# Side-chain replacements in a minibinder for a GFA family protein

The target was a GFA family protein from Hyphomicrobiales.

Target sequence: MDTAQNSVQTFAIERTGGCLCGKIRYRVTGDPRVHYCHCDMCRRATGSAFAVLAWLRSAGVSWQSEEPTYRRSSPLAQRGFCRACGTPLTLAYDAAIDEIALHVGTFDNPAELEPQYNHGSAQRLSWVSCGLDLPHRNTEERW

Starting binder sequence: LKFDIDAYEPEVSAILYSIYEEVIENELDDEEIVELHKEAAQENRGDVDTLEAIDELYYAIMN

Predicted structure:
């Protein structure tokens, strides 16, 4: 019928996700940049041995319900979470307002979001073996 | 400092050392430390990986 519609849908690949309790739902477009984060702040913010962050253009994130509750985690950054169930959802820097990270574990199909590199590797807990064969990256491999 | 600046890539490491040395050499107070990190973040705006490192250094200095 209409190949133009198929082309638009193909280029407009969308992913969805949300918090544990379902009060926060999102839809995102674009190809995320995904990395392991071994830093102490991410461990504390999630209560996990490491985090996995999917970085997206902020304009590509659409909240389909209520937005996260945001708390300032430092003078430089805010972290969003679900007030009802506590699920950590986002990280954003004031100096990079066109980007936002979503925690990979909040996506409906996280298997599509394989990490591409490690950040904070100096702080990796010695018993974490995930991502060992991936590079440790500076800024040169941005999207 | 319980934070290994040398573990970062050289370009990032240099930024972190510049911040840390200024904090120590000038005996900056908490508000000055905050403003220094905000200034460094603005100098590196748009560079998320460097911003993550600057934020990690801030946290290490203050805690």
């Amino acid at each position: 019928m209409d190949t133009a519609q198929n082309s638009v849908q193909t280029f407009a690949i969308e992913r969805t996700g949300g918090c544990l309790c379902g009060k926060i739902r999102y839809r995102v477009t674009g190809d995320p940049r995904v990395h392991y984060c071994h830093c102490d702040m991410c461990r504390r913010a999630t209560g996990s041995a490491f985090a996995v962050l999917a970085w997206l253009r902020s304009a590509g994130v659409s909240w389909q319900s209520e937005e996260p509750t945001y708390r300032r985690s430092s003078p430089l950054a805010q972290r969003g979470f679900c007030r009802a169930c506590g699920t950590p959802l986002t990280l954003a820097y004031d100096a990079a307002i066109d980007e936002i990270a979503l925690h990979v574990g909040t996506f409906d199909n996280p298997a599509e979001l394989e990490p591409q590199y490690n950040h904070g590797s100096a702080q990796r807990l010695s018993w974490v073996s995930c991502g060992l064969d991936l590079p440790h990256r500076n800024t040169e491999e941005r999207w | 400092l319980k934070f290994d600046i040398d573990a970062y890539e050289p370009e990032v490491s240099a930024i972190l050392y510049s911040i840390y040395e200024e904090v120590i050499e000038n005996e900056l107070d908490d508000e000055e430390i905050v403003e220094l990190h905000k200034e460094a973040a603005q100098e590196n705006r748009g560079d998320v990986d460097t911003l993550e490192a600057i934020d990690e250094l801030y946290y290490a200095i203050m805690n």

All structures and outcomes here were computed, and none was measured in an experiment.

## Round 1: Position 51

Replacing L with F at position 51, in the binder's third helix, was predicted to destabilize the complex severely relative to the starting design, which remained the baseline. L51 had rested against target Y93 and A95. The ring kept both and reached target A96, but the backbone hydrogen bond between binder G46 and target A95 disappeared, as did binder A41's contact with target L76. The extra bulk probably pushed neighboring parts of the interface apart.

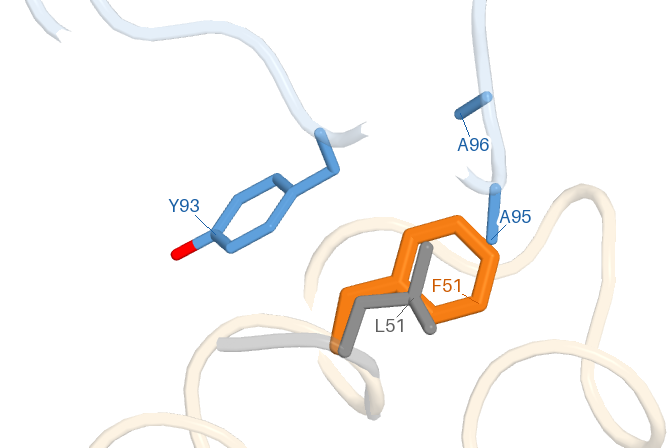
L to F at position 51, with the old side chain in gray, the new one in orange, and target Y93, A95 and A96 in blue. The close-ups each come from a single predicted structure, whose polar contacts are dashed; only those that persist from model to model count as bonds in the text.

## Round 2: Position 9

E to D at position 9, in a binder loop, left predicted stability about the same and was not kept. E9 had lain against target N138, whereas the shorter acid only grazed target H136 and N138. That packing apparently contributed little.

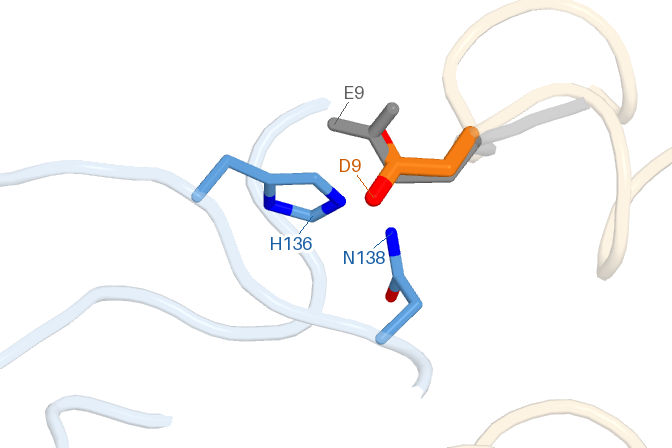
E to D at position 9, beside target H136 and N138.

## Round 3: Positions 11, 51, 52 and 56

This round combined E to T at position 11, L to I at position 51, and E to L at positions 52 and 56. No appreciable change in stability was predicted, and the baseline stood.

Position 11, in the first helix, had no lasting target contact either way. In the third helix, I51 preserved the packing on target Y93 and A95. L52 stayed against target Y93 and H119 but gave up hydrogen bonds to H35 and H119, while L56 traded a hydrogen bond to target H119 for contact with M41 and Q123. Nonpolar packing may have offset the lost polar interactions.

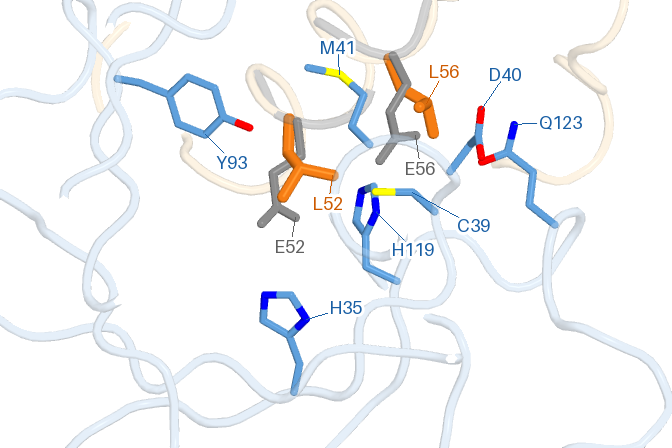
E to L at positions 52 and 56, with target H35, C39, M41, Y93, H119 and Q123.

## Round 4: Position 49

D to L at position 49, in the third helix, was predicted to be roughly neutral and was set aside. The aspartate had hydrogen-bonded to target Y117. Leucine instead lay against target H35, H119 and the stretch from R137 to E140, and its backbone bonded to H119. Binder E56 moved its hydrogen bond from target H119 to the backbone of target D40. The broader contact seemed merely to exchange one set of interactions for another.

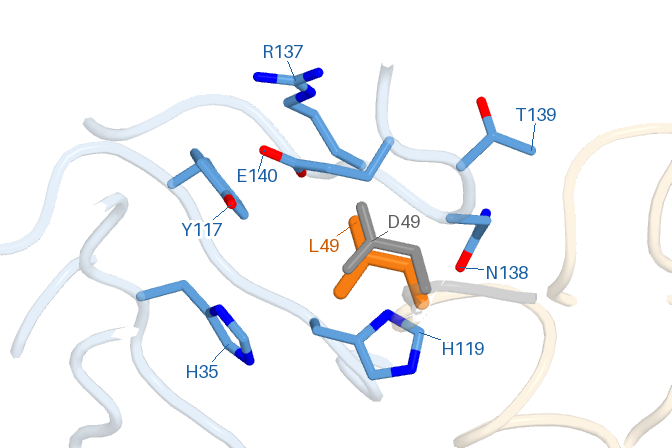
D to L at position 49, among target H35, Y117, H119 and R137 through E140.

## Round 5: Position 38

Predicted stability hardly moved with K to M at position 38, in the second helix, so the lysine stayed. Both side chains leaned on target P75 and L76. These nonpolar partners probably used the lysine's hydrocarbon stem, which methionine could mimic, more than its charge.

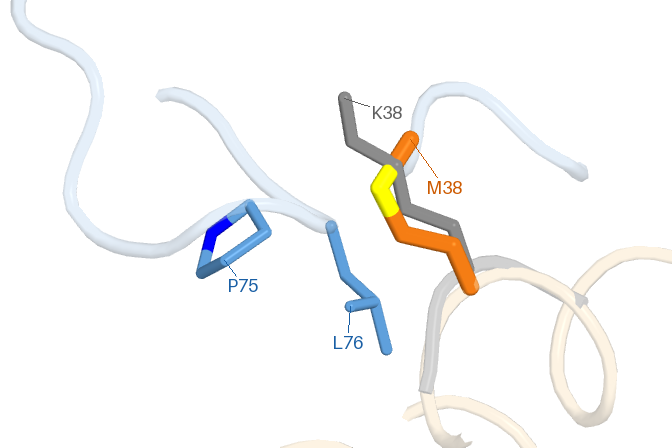
K to M at position 38, next to target P75 and L76.

## Round 6: Position 41

A to F at position 41, also in the second helix, was predicted to destabilize the complex greatly and was dropped. Alanine had touched target L76, and phenylalanine extended to target Y93 and A95 as well. However, binder G46 lost its backbone bond to target A95, and binder K38 and V48 parted from target P75 and E99, respectively. As in round 1, a ring in this region appeared to crowd its neighbors.

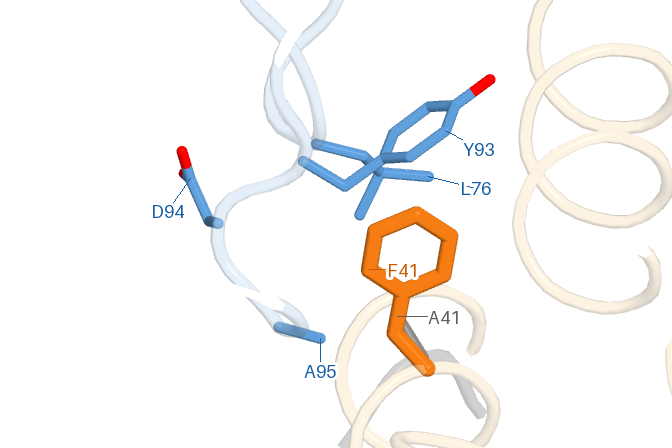
A to F at position 41, with target L76, Y93, D94 and A95.

## Round 7: Positions 46, 47, 50 and 55

G to Q at position 46 and D to H at position 47, both in a loop, accompanied T to S at position 50 and D to W at position 55 in the third helix. The set was predicted to be strongly destabilizing and was discarded.

In the baseline, binder G46 had bonded to target A95, D47 had formed a salt bridge with target R142, and T50 had lacked a steady partner. Binder D55 had sat among target M41, L76 and Y93, hydrogen-bonded to S74. The variant could not be placed reliably, so its contacts were unknown. Tryptophan may have been too large, but its effect was not isolated.

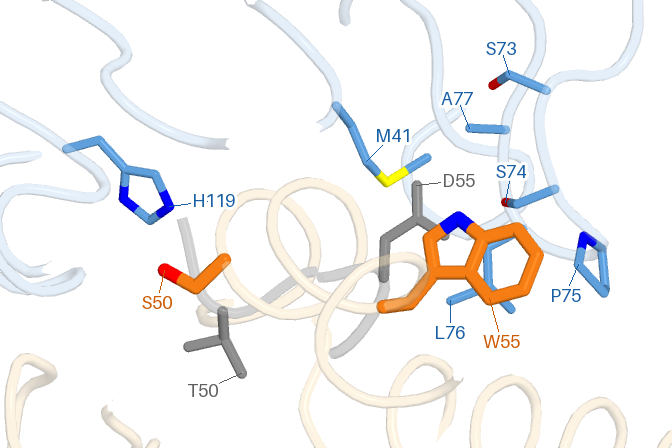
D to W at position 55 and T to S at position 50, overlaid on the baseline's pose near target M41, S74, L76 and H119.

## Round 8: Positions 47, 49, 52 and 58

The replacements were D to Y at position 47, D to M at position 49, E to N at position 52 and Y to F at position 58. Together they were predicted to destabilize the complex sharply, and none was retained.

Binder Y47 lost the salt bridge to target R142. M49 made wider contact but no longer hydrogen-bonded to target Y117, N52 bonded to target Y93 in place of H35, and F58 stayed on target S74 and P75. The binder also shifted, pulling its K38 and A41 off the target's P75–L76 patch. That separation may have mattered, although no single replacement could be blamed.

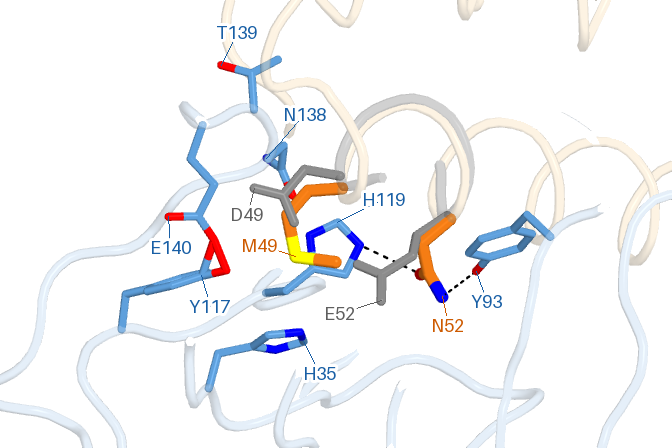
D to M at position 49 and E to N at position 52, with target H35, Y93, Y117 and H119.

## Round 9: Position 9

E to S at position 9 was predicted to stabilize the complex, and this variant became the baseline. Where glutamate had packed against target N138, serine only brushed N138 and T139. Elsewhere, binder L51 gained contact with target A96. These small differences did not clearly explain the improvement.

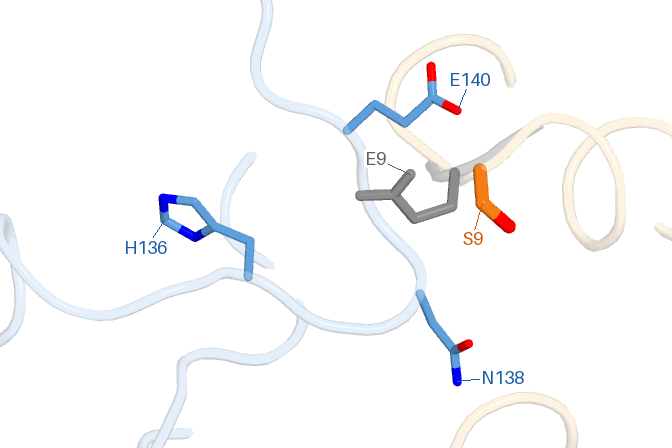
E to S at position 9, near target H136, N138 and E140.

## Round 10: Position 59

With Y to F at position 59, in the third helix, the complex was predicted to be about as stable as before, and the baseline held. Removing the hydroxyl cost a hydrogen bond to target R44 and contact with target D40, but the ring still lay on target M41 and R44. The hydroxyl therefore seemed dispensable.

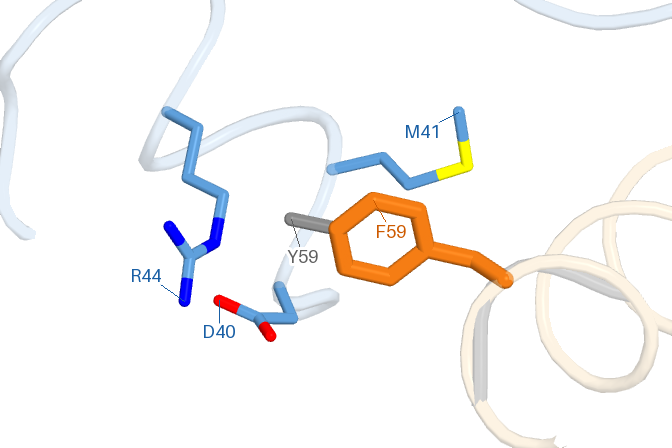
Y to F at position 59, beside target D40, M41 and R44.

## Round 11: Position 55

A large destabilization was predicted for D to N at position 55, so the aspartate remained. Asparagine kept the hydrogen bond to target S74 and the packing on target L76 and Y93, but lost target M41. Because the two side chains are nearly equal in size, the result suggested a need for the carboxylate's charge or its paired hydrogen-bond acceptors. The contacts alone did not account for so large an effect.

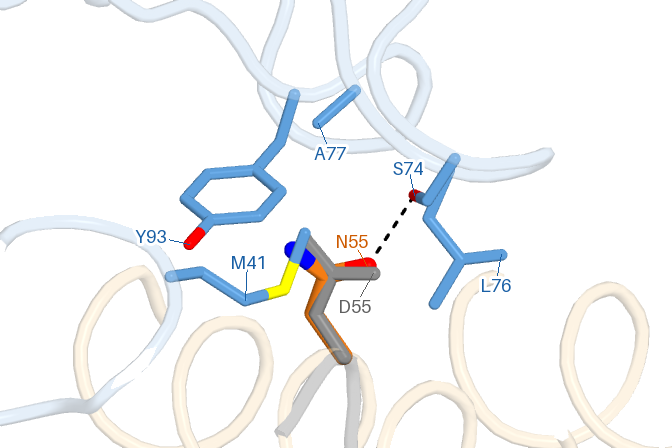
D to N at position 55, among target M41, S74, L76 and Y93.

## Round 12: Position 46

G to D at position 46, in the loop before the third helix, made little difference to predicted stability and was not adopted. The backbone bond to target A95 vanished, and the aspartate found no steady partner. Binder A41 and I54 left target L76, while binder H37 met it. Losing that backbone bond was thus unlikely to be the whole explanation for rounds 1 and 6.

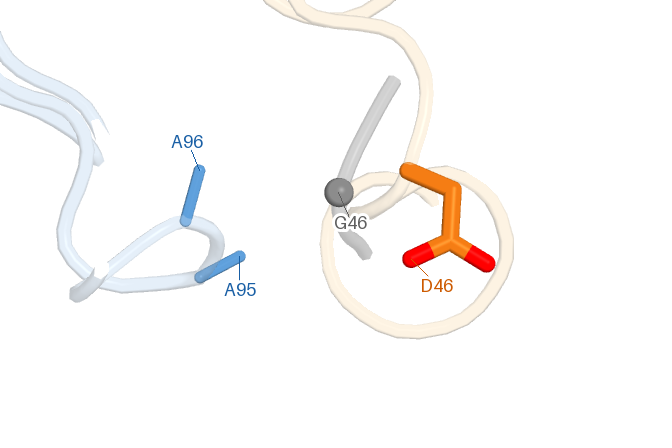
G to D at position 46, next to target A95 and A96.

## Round 13: Position 56

E to R at position 56 was predicted to destabilize the complex and was not carried forward. Glutamate had rested on target C39. Arginine formed a salt bridge with target D40, touched M41 and hydrogen-bonded to Q123. Meanwhile, binder D49 and E52 lost their hydrogen bonds to target Y117 and H35, respectively, and binder F3 left target Q123. Those losses plausibly outweighed the new charge pair.

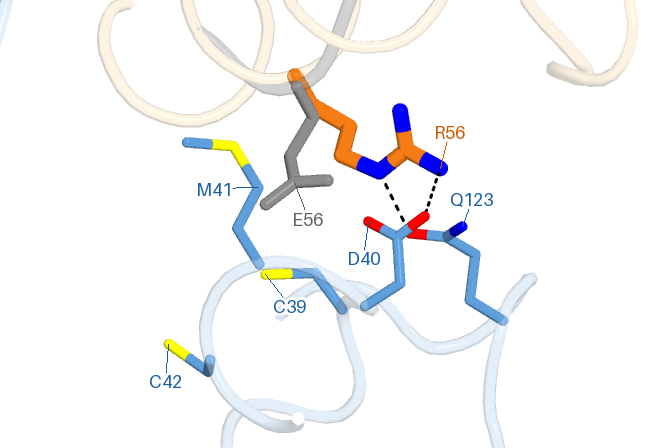
E to R at position 56, with target C39, D40, M41 and Q123.

## Round 14: Positions 45, 51, 55 and 59

This round joined R to A at position 45, L to H at position 51, D to V at position 55 and Y to L at position 59. The prediction was a much less stable complex, leaving the baseline in place.

Binder R45, in the loop, and L51 had both touched target A95, while binder D55 and Y59 had hydrogen-bonded to target S74 and R44, respectively. No trustworthy arrangement emerged for the variant. Removing the acid at position 55 was a plausible cause given round 11, but the other replacements could also have contributed.

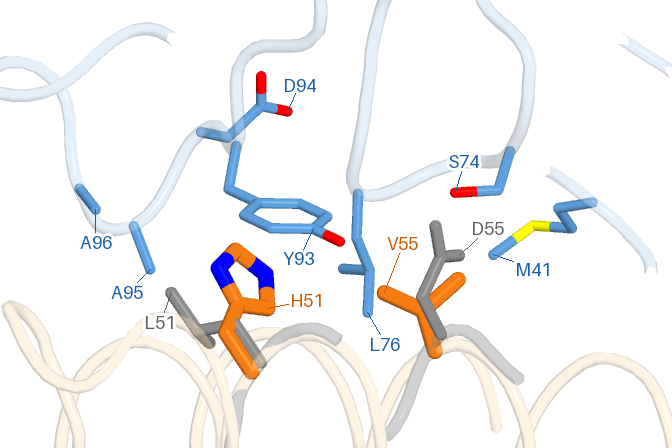
D to V at position 55 and L to H at position 51, with target M41, S74, L76, Y93 and A95.

## Round 15: Position 52

E to M at position 52 was predicted to stabilize the complex and joined S9 in the baseline. Glutamate had hydrogen-bonded to target H35 while lying against target W55, Y93 and H119. Methionine packed against all these rings, and binder D55 gained a hydrogen bond to target Y93. A flexible, sulfur-containing chain probably suited this aromatic pocket and avoided the cost of burying a charge. Leucine had brought no net gain in round 3, so shape may also have mattered, though other replacements clouded that comparison.

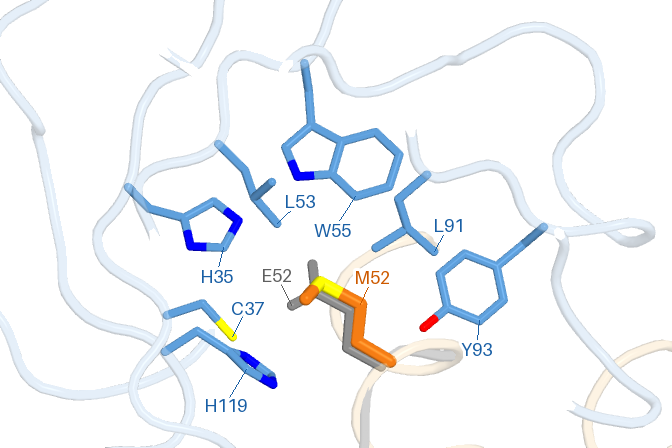
E to M at position 52, among target H35, W55, Y93 and H119.

## Round 16: Positions 7, 9, 21 and 37

A to G at position 7 and S to E at position 9 came with E to N at position 21 and H to F at position 37. The combination was predicted to stabilize the complex and became the baseline.

The restored E9 now formed a salt bridge with target R137, whereas serine had lacked a steady contact. In the same loop, G7 only skimmed target A122, as alanine had. N21, in the first helix, made no lasting contact, and F37, in the second, touched target L76 less than histidine had. The salt bridge offered a possible explanation, but no replacement was tested alone on this baseline.

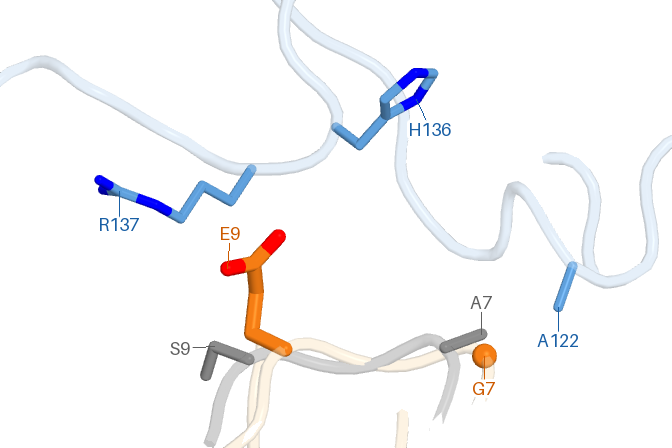
S to E at position 9 and A to G at position 7, near target A122, H136 and R137.

## Round 17: Position 58

Y to V at position 58, in the third helix, was predicted neither to stabilize nor to destabilize the complex appreciably, and tyrosine was retained. The ring had covered target S74 and P75, while valine met target L76. Binder G46 and L51 lost their contacts with target A95, and binder Q42 gained one. The interface apparently could rearrange around a smaller side chain here.

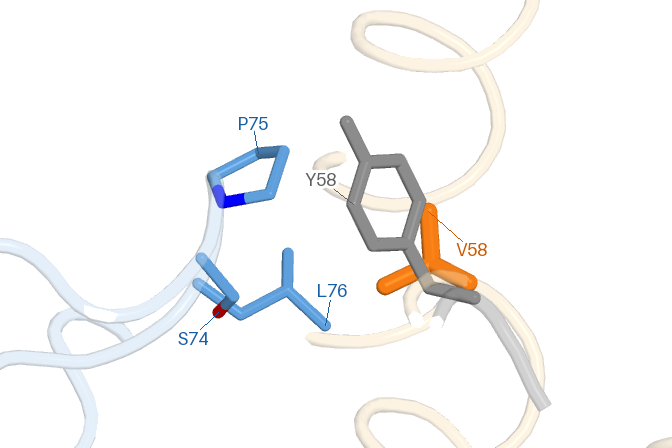
Y to V at position 58, beside target S74, P75 and L76.

## Round 18: Positions 45, 49, 51 and 54

R to K at position 45, D to N at position 49, L to P at position 51 and I to L at position 54 were made together. They were predicted to destabilize the complex heavily and were not kept.

Binder K45, P51 and L54 had much the same contacts as their predecessors, but N49 turned from target Y117 to the backbone of target T139. The salt bridge between binder E9 and target R137 also broke. Proline, which lacks a backbone amide hydrogen, may have distorted the third helix, although its share could not be separated.

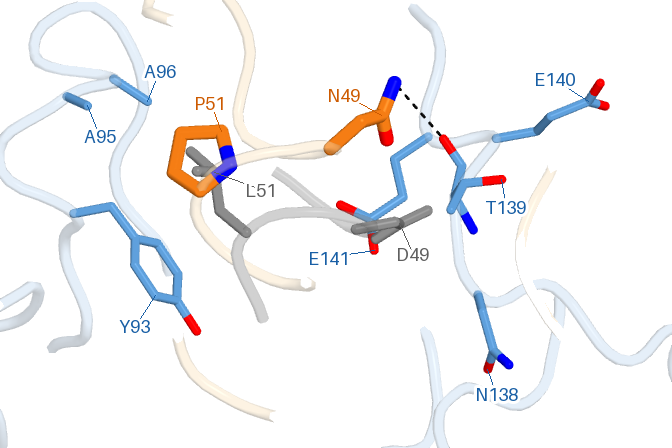
D to N at position 49 and L to P at position 51, with target Y93, A95, N138 and T139.

## The best design and what the target favored

The round 16 design was the best overall, with a complex predicted to be far more stable than the starting one. It carried A to G at position 7, E to N at position 21, H to F at position 37 and E to M at position 52, with position 9 back at E.

Final binder sequence: LKFDIDGYEPEVSAILYSIYNEVIENELDDEEIVELFKEAAQENRGDVDTLMAIDELYYAIMN

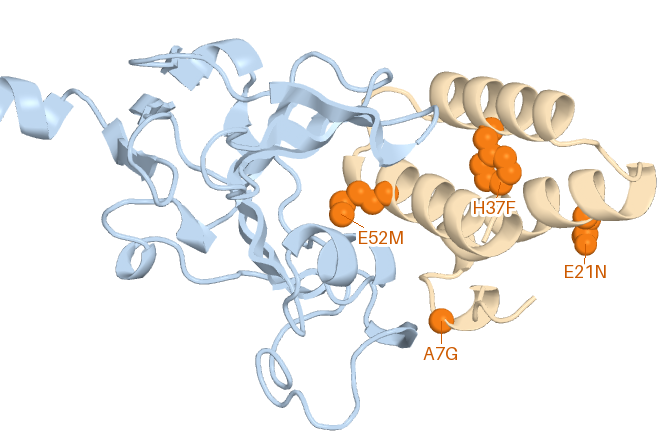
The whole final complex, with the target in pale blue, the binder in pale orange and side chains that differ from the start as orange spheres.

The predictions favored an interface carried by the binder's third helix. Position 52 did best with methionine against target H35, W55, Y93 and H119. Position 55 favored aspartate beside target S74 and Y93, and position 51 an aliphatic side chain on target Y93 and A95. In the second helix, a small residue at position 41 suited target L76.

Binder positions 38, 46, 49, 58 and 59 each tolerated a single replacement without gain. The preference at position 9 was less settled: serine helped alone, yet the best design paired glutamate with target R137.

The predictions argued against phenylalanine at binder positions 41 and 51, arginine at 56 and even the similar-sized asparagine at 55. Proline or histidine at 51 looked unfavorable too, though only in combinations. Overall, they favored side chains that fitted the existing interface over larger ones that reached more of the target at their neighbors' expense.